Student: The binder covers a surface of strands, loops and a helix, where hydrophobic patches lie among charged residues. The target is a bacterial protein annotated "Twin-arginine translocation pathway signal".

Target sequence: MPLTPLLCLLVLAAPPKGMTRERVRAGATPPAKAETTVNVVHLHTKEVLVMPVRGKFKPSPEVLSRFLRCRFSDQERPMDPRLGDLMSAVAAQFGQPELWVVSGYRAPRFNTMLRKKLGEVARNSLHTRGEALDVIVPGADLGLVSKSLRKLKKGGVGYYPGSEFVHMDVGPVRFWEGN

Starting minibinder: MLEIKESDSDKEIIEKLVKYVIEEAYKKYPGKGNYKQKLRIAVYALKRVAADHDVELYITFKAVRYLKKVLKELQ

How should I read each mutant?

Tutor: Compare it with the current lead, initially this 75-residue binder. All structures and outcomes are computed, not measured. Replacements are in the binder, and the residues they touch belong to the target.

Student: What about Y44T/V49E? Y44 touches W100 and P138 and hydrogen-bonds to the G139 backbone; V49 has no steady contact.

Tutor: Predicted binding is reduced. T44 keeps only W100, and E49 finds no steady partner. The lost contacts may matter, but either replacement could be responsible.

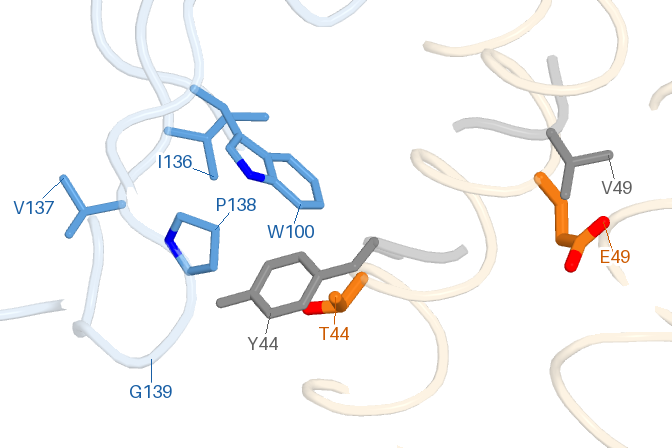
Y44T/V49E near W100, P138 and G139, with old side chains gray, new ones orange and target residues blue. Dashes in these pictures mark polar contacts in a single prediction; the text follows the consensus of the predictions, so the two can differ.

Student: And K47R/R65Y? K47 touches L43, I136, E164 and the S163 backbone. R65 salt-bridges E120, hydrogen-bonds to S163 and touches G162 and N179.

Tutor: That is expected to hurt greatly. R47 loses E164, Y65 keeps only G162, and the binder shifts, perhaps for want of those polar partners.

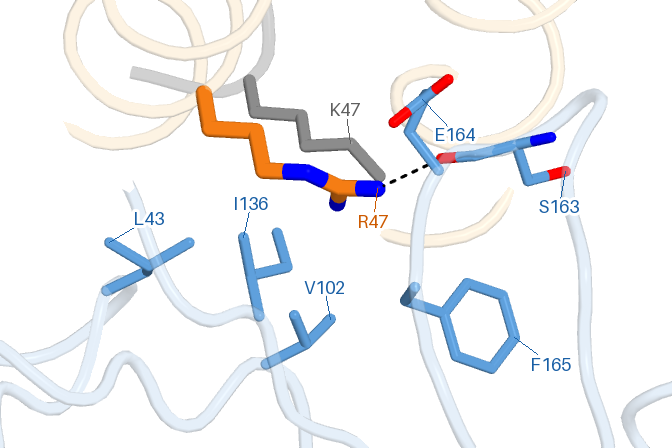
K47R beside target L43, I136 and S163.

Student: E56S/R65P? It replaces R65 along with loop residue E56, which grazes F72 and M113.

Tutor: It is predicted to be very damaging, and no reliable placement emerges. Proline removes arginine's polar group and probably distorts the binder's third helix.

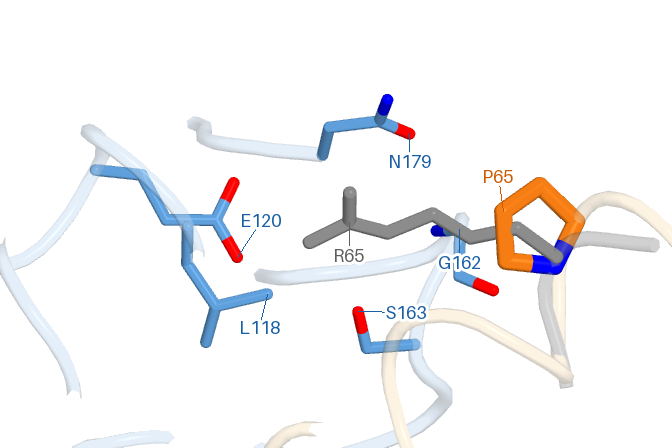
R65P overlaid on the lead's pose, near target E120 and S163.

Student: Y44V/R65Y, changing the residues against W100 and E120?

Tutor: Predicted binding is sharply reduced, leaving the complex uncertain. Two separate attachment points may be weakened together.

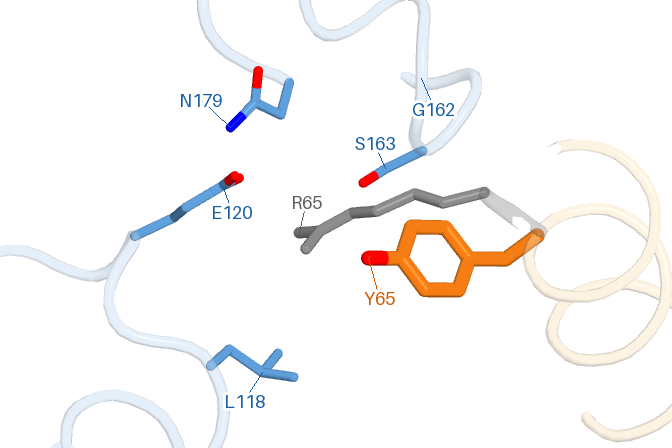
R65Y near target E120, G162 and N179.

Student: What of K62W/V64S? K62 touches L118 and hydrogen-bonds to the K117 backbone; V64 rests against S163 and E164.

Tutor: They are predicted to destabilize the complex severely. With no trustworthy arrangement, I can only suggest that tryptophan crowds the target's helix or serine packs too little.

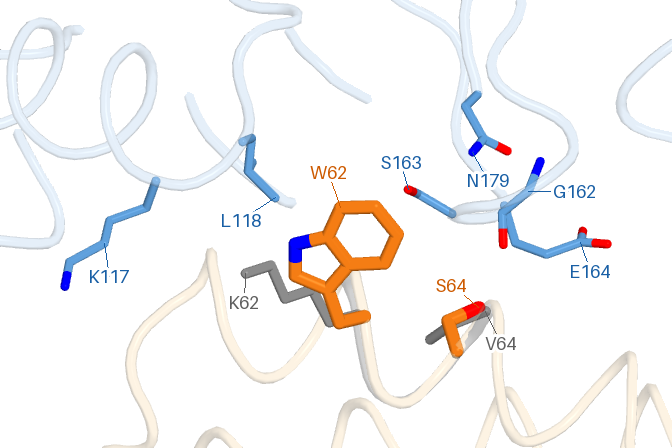
K62W/V64S overlaid on the lead's pose, near target K117 and E164.

Student: R48M/K68L? R48 lies against W100, while K68 salt-bridges E164 and hydrogen-bonds to the P161 backbone.

Tutor: This pair is predicted to be very harmful. The binder moves, with M48 meeting L10 and L68 meeting G162. Leucine cannot make lysine's polar bonds, which plausibly contributes.

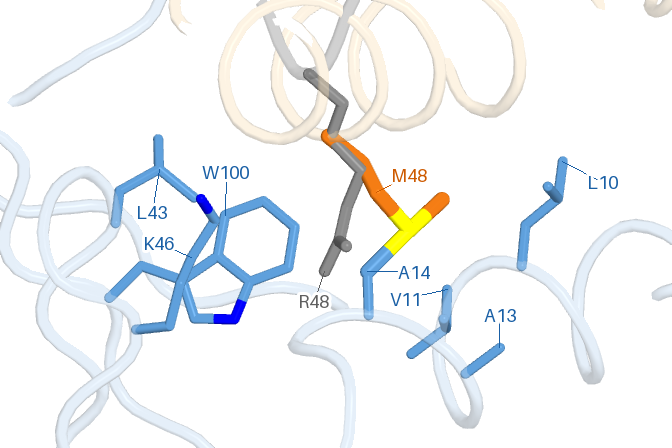
R48M with target L10 and W100.

Student: How about K47A/R65D, where both original residues hydrogen-bond to S163?

Tutor: It is expected to hurt badly, and the binder's position is unresolved. Alanine may leave a gap, while aspartate could repel target E120.

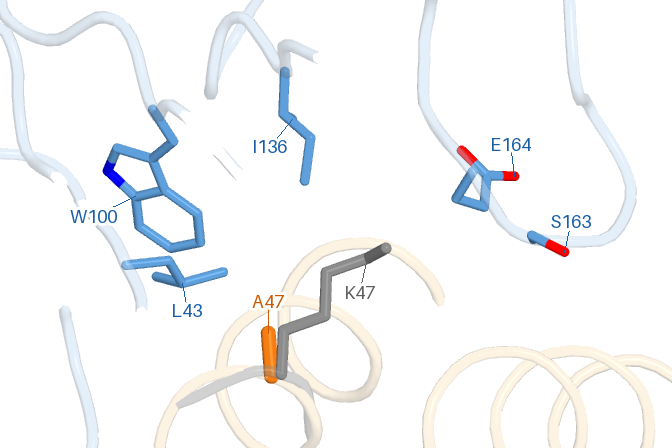
K47A overlaid on the lead's pose, near target L43 and I136.

Student: Y44M/R65F, again at the W100 and E120 contacts?

Tutor: Predicted binding is greatly reduced, without a dependable structure. Both replacements sacrifice polar groups, and hydrophobic bulk apparently does not compensate.

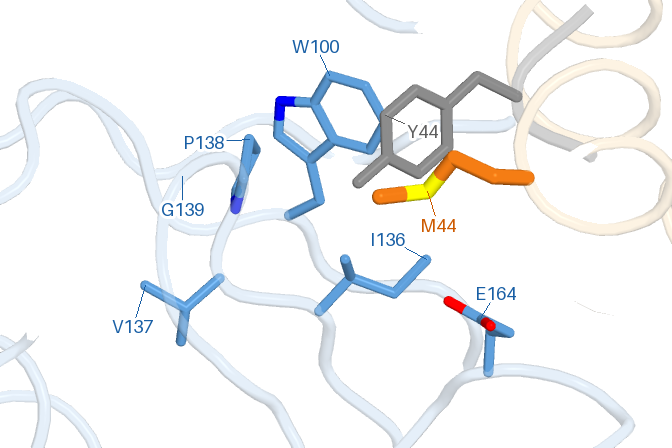
Y44M near target W100, P138 and G139.

Student: R65H/K68R changes the partners of E120 and E164. What happens?

Tutor: The mutant is predicted to be highly damaging, with no clear docking. Histidine is shorter and mostly neutral, and arginine reshapes lysine's charged tip, so both salt bridges may suffer.

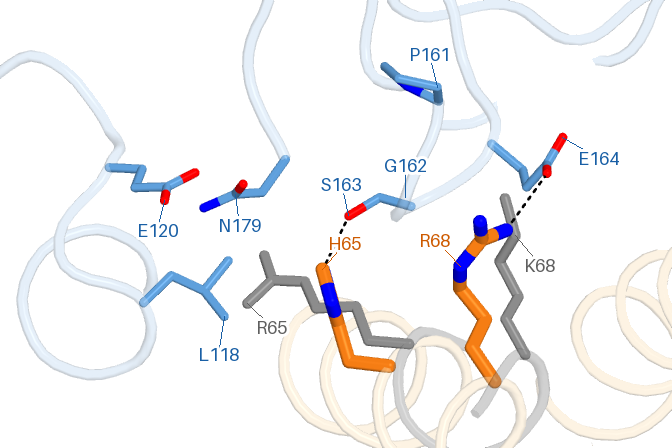
R65H/K68R with target E120, P161 and E164.

Student: And R48E/K62S, at the contacts with W100 and with K117 and L118?

Tutor: That is predicted to destabilize the complex greatly. The geometry is uncertain, but glutamate might repel nearby target E98, and serine may not reach K117.

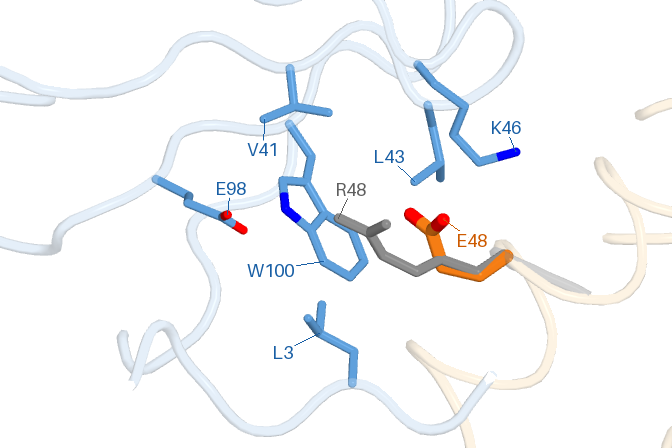
R48E overlaid on the lead's pose, near target E98 and W100.

Student: A51V/D54T? A51 only brushes L43, H44 and K46, and D54 brushes H44.

Tutor: Predicted binding is much reduced. V51 presses against H44, T54 has no steady contact, and the binder shifts, losing its hydrogen bond to G139. Space here may be tight.

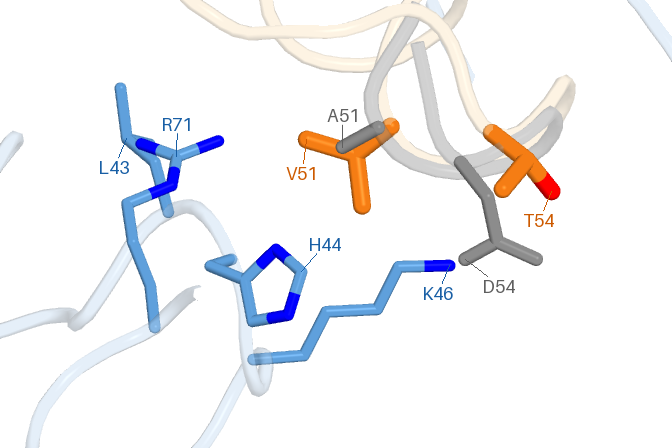
A51V/D54T beside target L43, H44 and K46.

Student: What about V43T/Y58W? V43 touches E164; Y58 lies along M113, K117 and L118.

Tutor: It is predicted to be very harmful. T43 keeps E164, but W58 loses M113 as the binder repositions. The larger ring may fit this helix poorly.

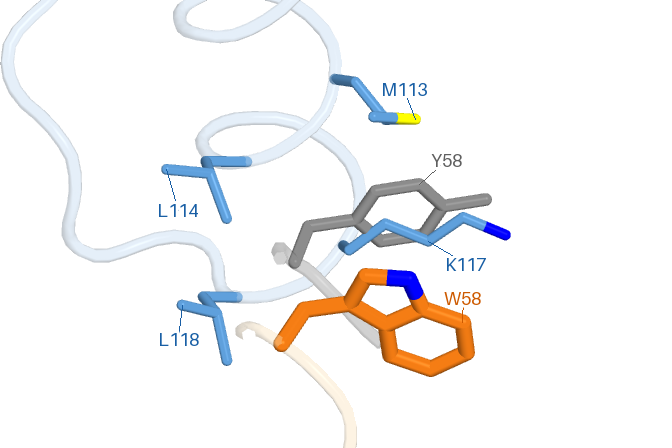
Y58W against target M113, K117 and L118.

Student: A51K/Y58F, changing the light contact near K46 and the ring on that helix?

Tutor: This is expected to hurt severely, and no convincing complex forms. Lysine might crowd or repel target K46, though the missing tyrosine hydroxyl could also matter.

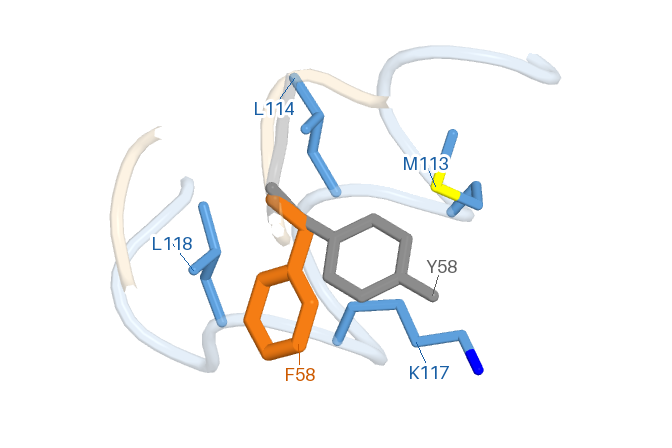
Y58F overlaid on the lead's pose, near target M113 and K117.

Student: Y58E/R65K, at the helix contact and the E120 salt bridge?

Tutor: Predicted binding is steeply reduced, with the placement in doubt. Glutamate probably forfeits the ring's packing, and lysine may not reproduce arginine's hydrogen bonding.

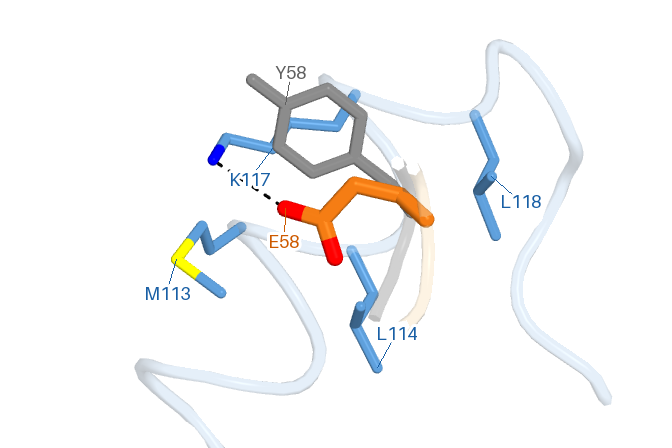
Y58E near target M113, K117 and L118.

Student: E56M/E73K? E56 grazes F72 and M113, while E73 has no steady contact.

Tutor: Predicted binding is improved, and this becomes the current lead. M56 settles against F72 and M113, although binder Y58 loses M113; K73 has no steady partner. Methionine likely suits this hydrophobic patch better than glutamate, but its effect is not separated from that of E73K.

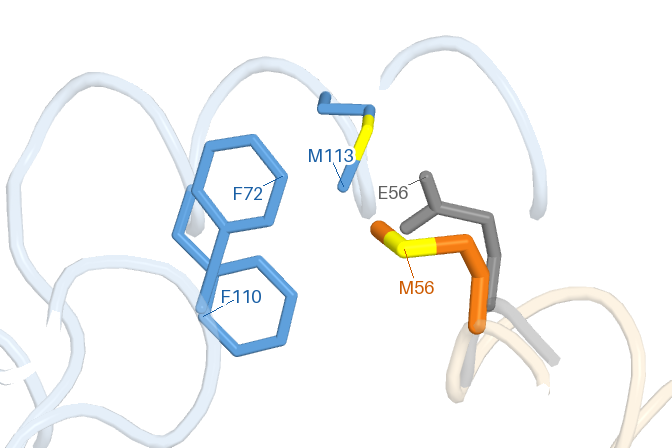
E56M beside target F72, F110 and M113.

Student: On that lead, Y44I/K62N? The originals hydrogen-bond to the G139 and K117 backbones.

Tutor: The pair is predicted to be severely damaging. No reliable arrangement emerges; the shorter side chains may lose both bonds.

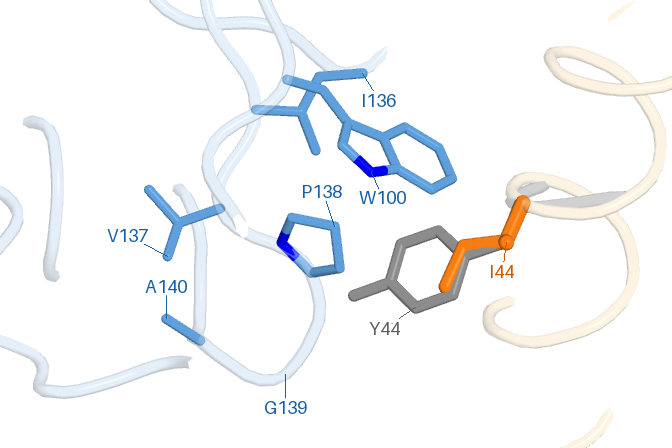
Y44I overlaid on the lead's pose, near target W100 and G139.

Student: And Y44T/K47Y? Y44 touches W100, P138 and G139. K47 touches L43 and I136, and in this lead hydrogen-bonds to the S163 and E164 backbones.

Tutor: It is predicted to stabilize the complex, so both replacements are kept. T44 touches only W100. Y47 loses E164 but retains L43, I136 and the S163 bond and adds V102, while binder Y58 regains M113. Tyrosine may fill this hydrophobic site while still hydrogen-bonding. Y44T fared worse alongside V49E, which points toward K47Y, though neither is tested alone.

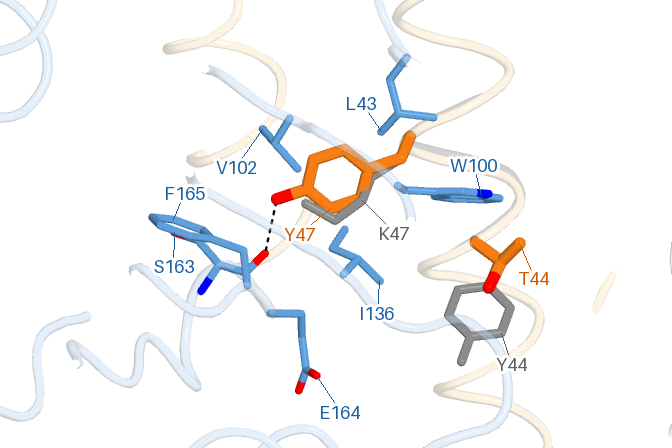
Y44T/K47Y with target L43, W100, V102, I136 and S163.

Student: Which design is best overall?

Tutor: Y44T/K47Y/E56M/E73K, whose predicted binding is greatly improved over the start, with a confidently modelled interface.

Final sequence: MLEIKESDSDKEIIEKLVKYVIEEAYKKYPGKGNYKQKLRIAVTALYRVAADHDVMLYITFKAVRYLKKVLKKLQ

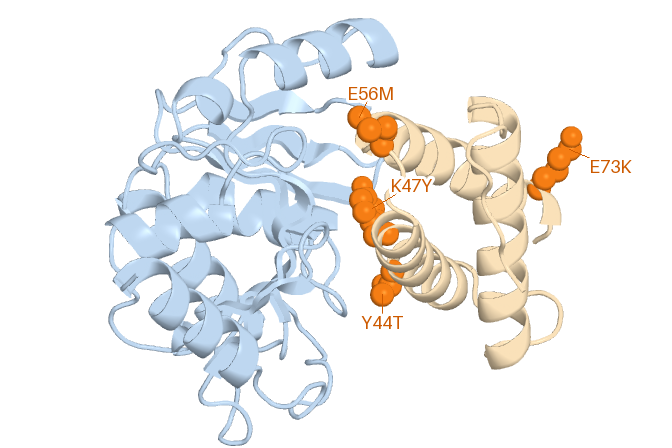
The final complex, with the target pale blue, the binder pale orange and replaced side chains as orange spheres.

Student: So what does this target want from a binder?

Tutor: The predictions favor a hydrophobic center with polar anchors around it. Binder Y47 and F61 supply aromatic rings around target V102, M56 and L57 cover F72, F110 and M113, and Y58 lies along the target's helix. Position 44 can be as small as threonine, at least alongside Y47.

At the rim, they favor complementary charges: binder R40, R48 and K68 pair with target E22, E98 and E164, and binder D52 with target K46. Binder K62 hydrogen-bonds to the K117 backbone, and R65 to G162 and S163, though its E120 salt bridge is absent from the final model.

Replacements come in pairs, so individual blame is tentative. Still, the predictions favor keeping R65, since every mutant replacing it fares far worse. They also argue against enlarging A51, replacing Y58, or removing the positive charges at binder positions 48, 62 and 68.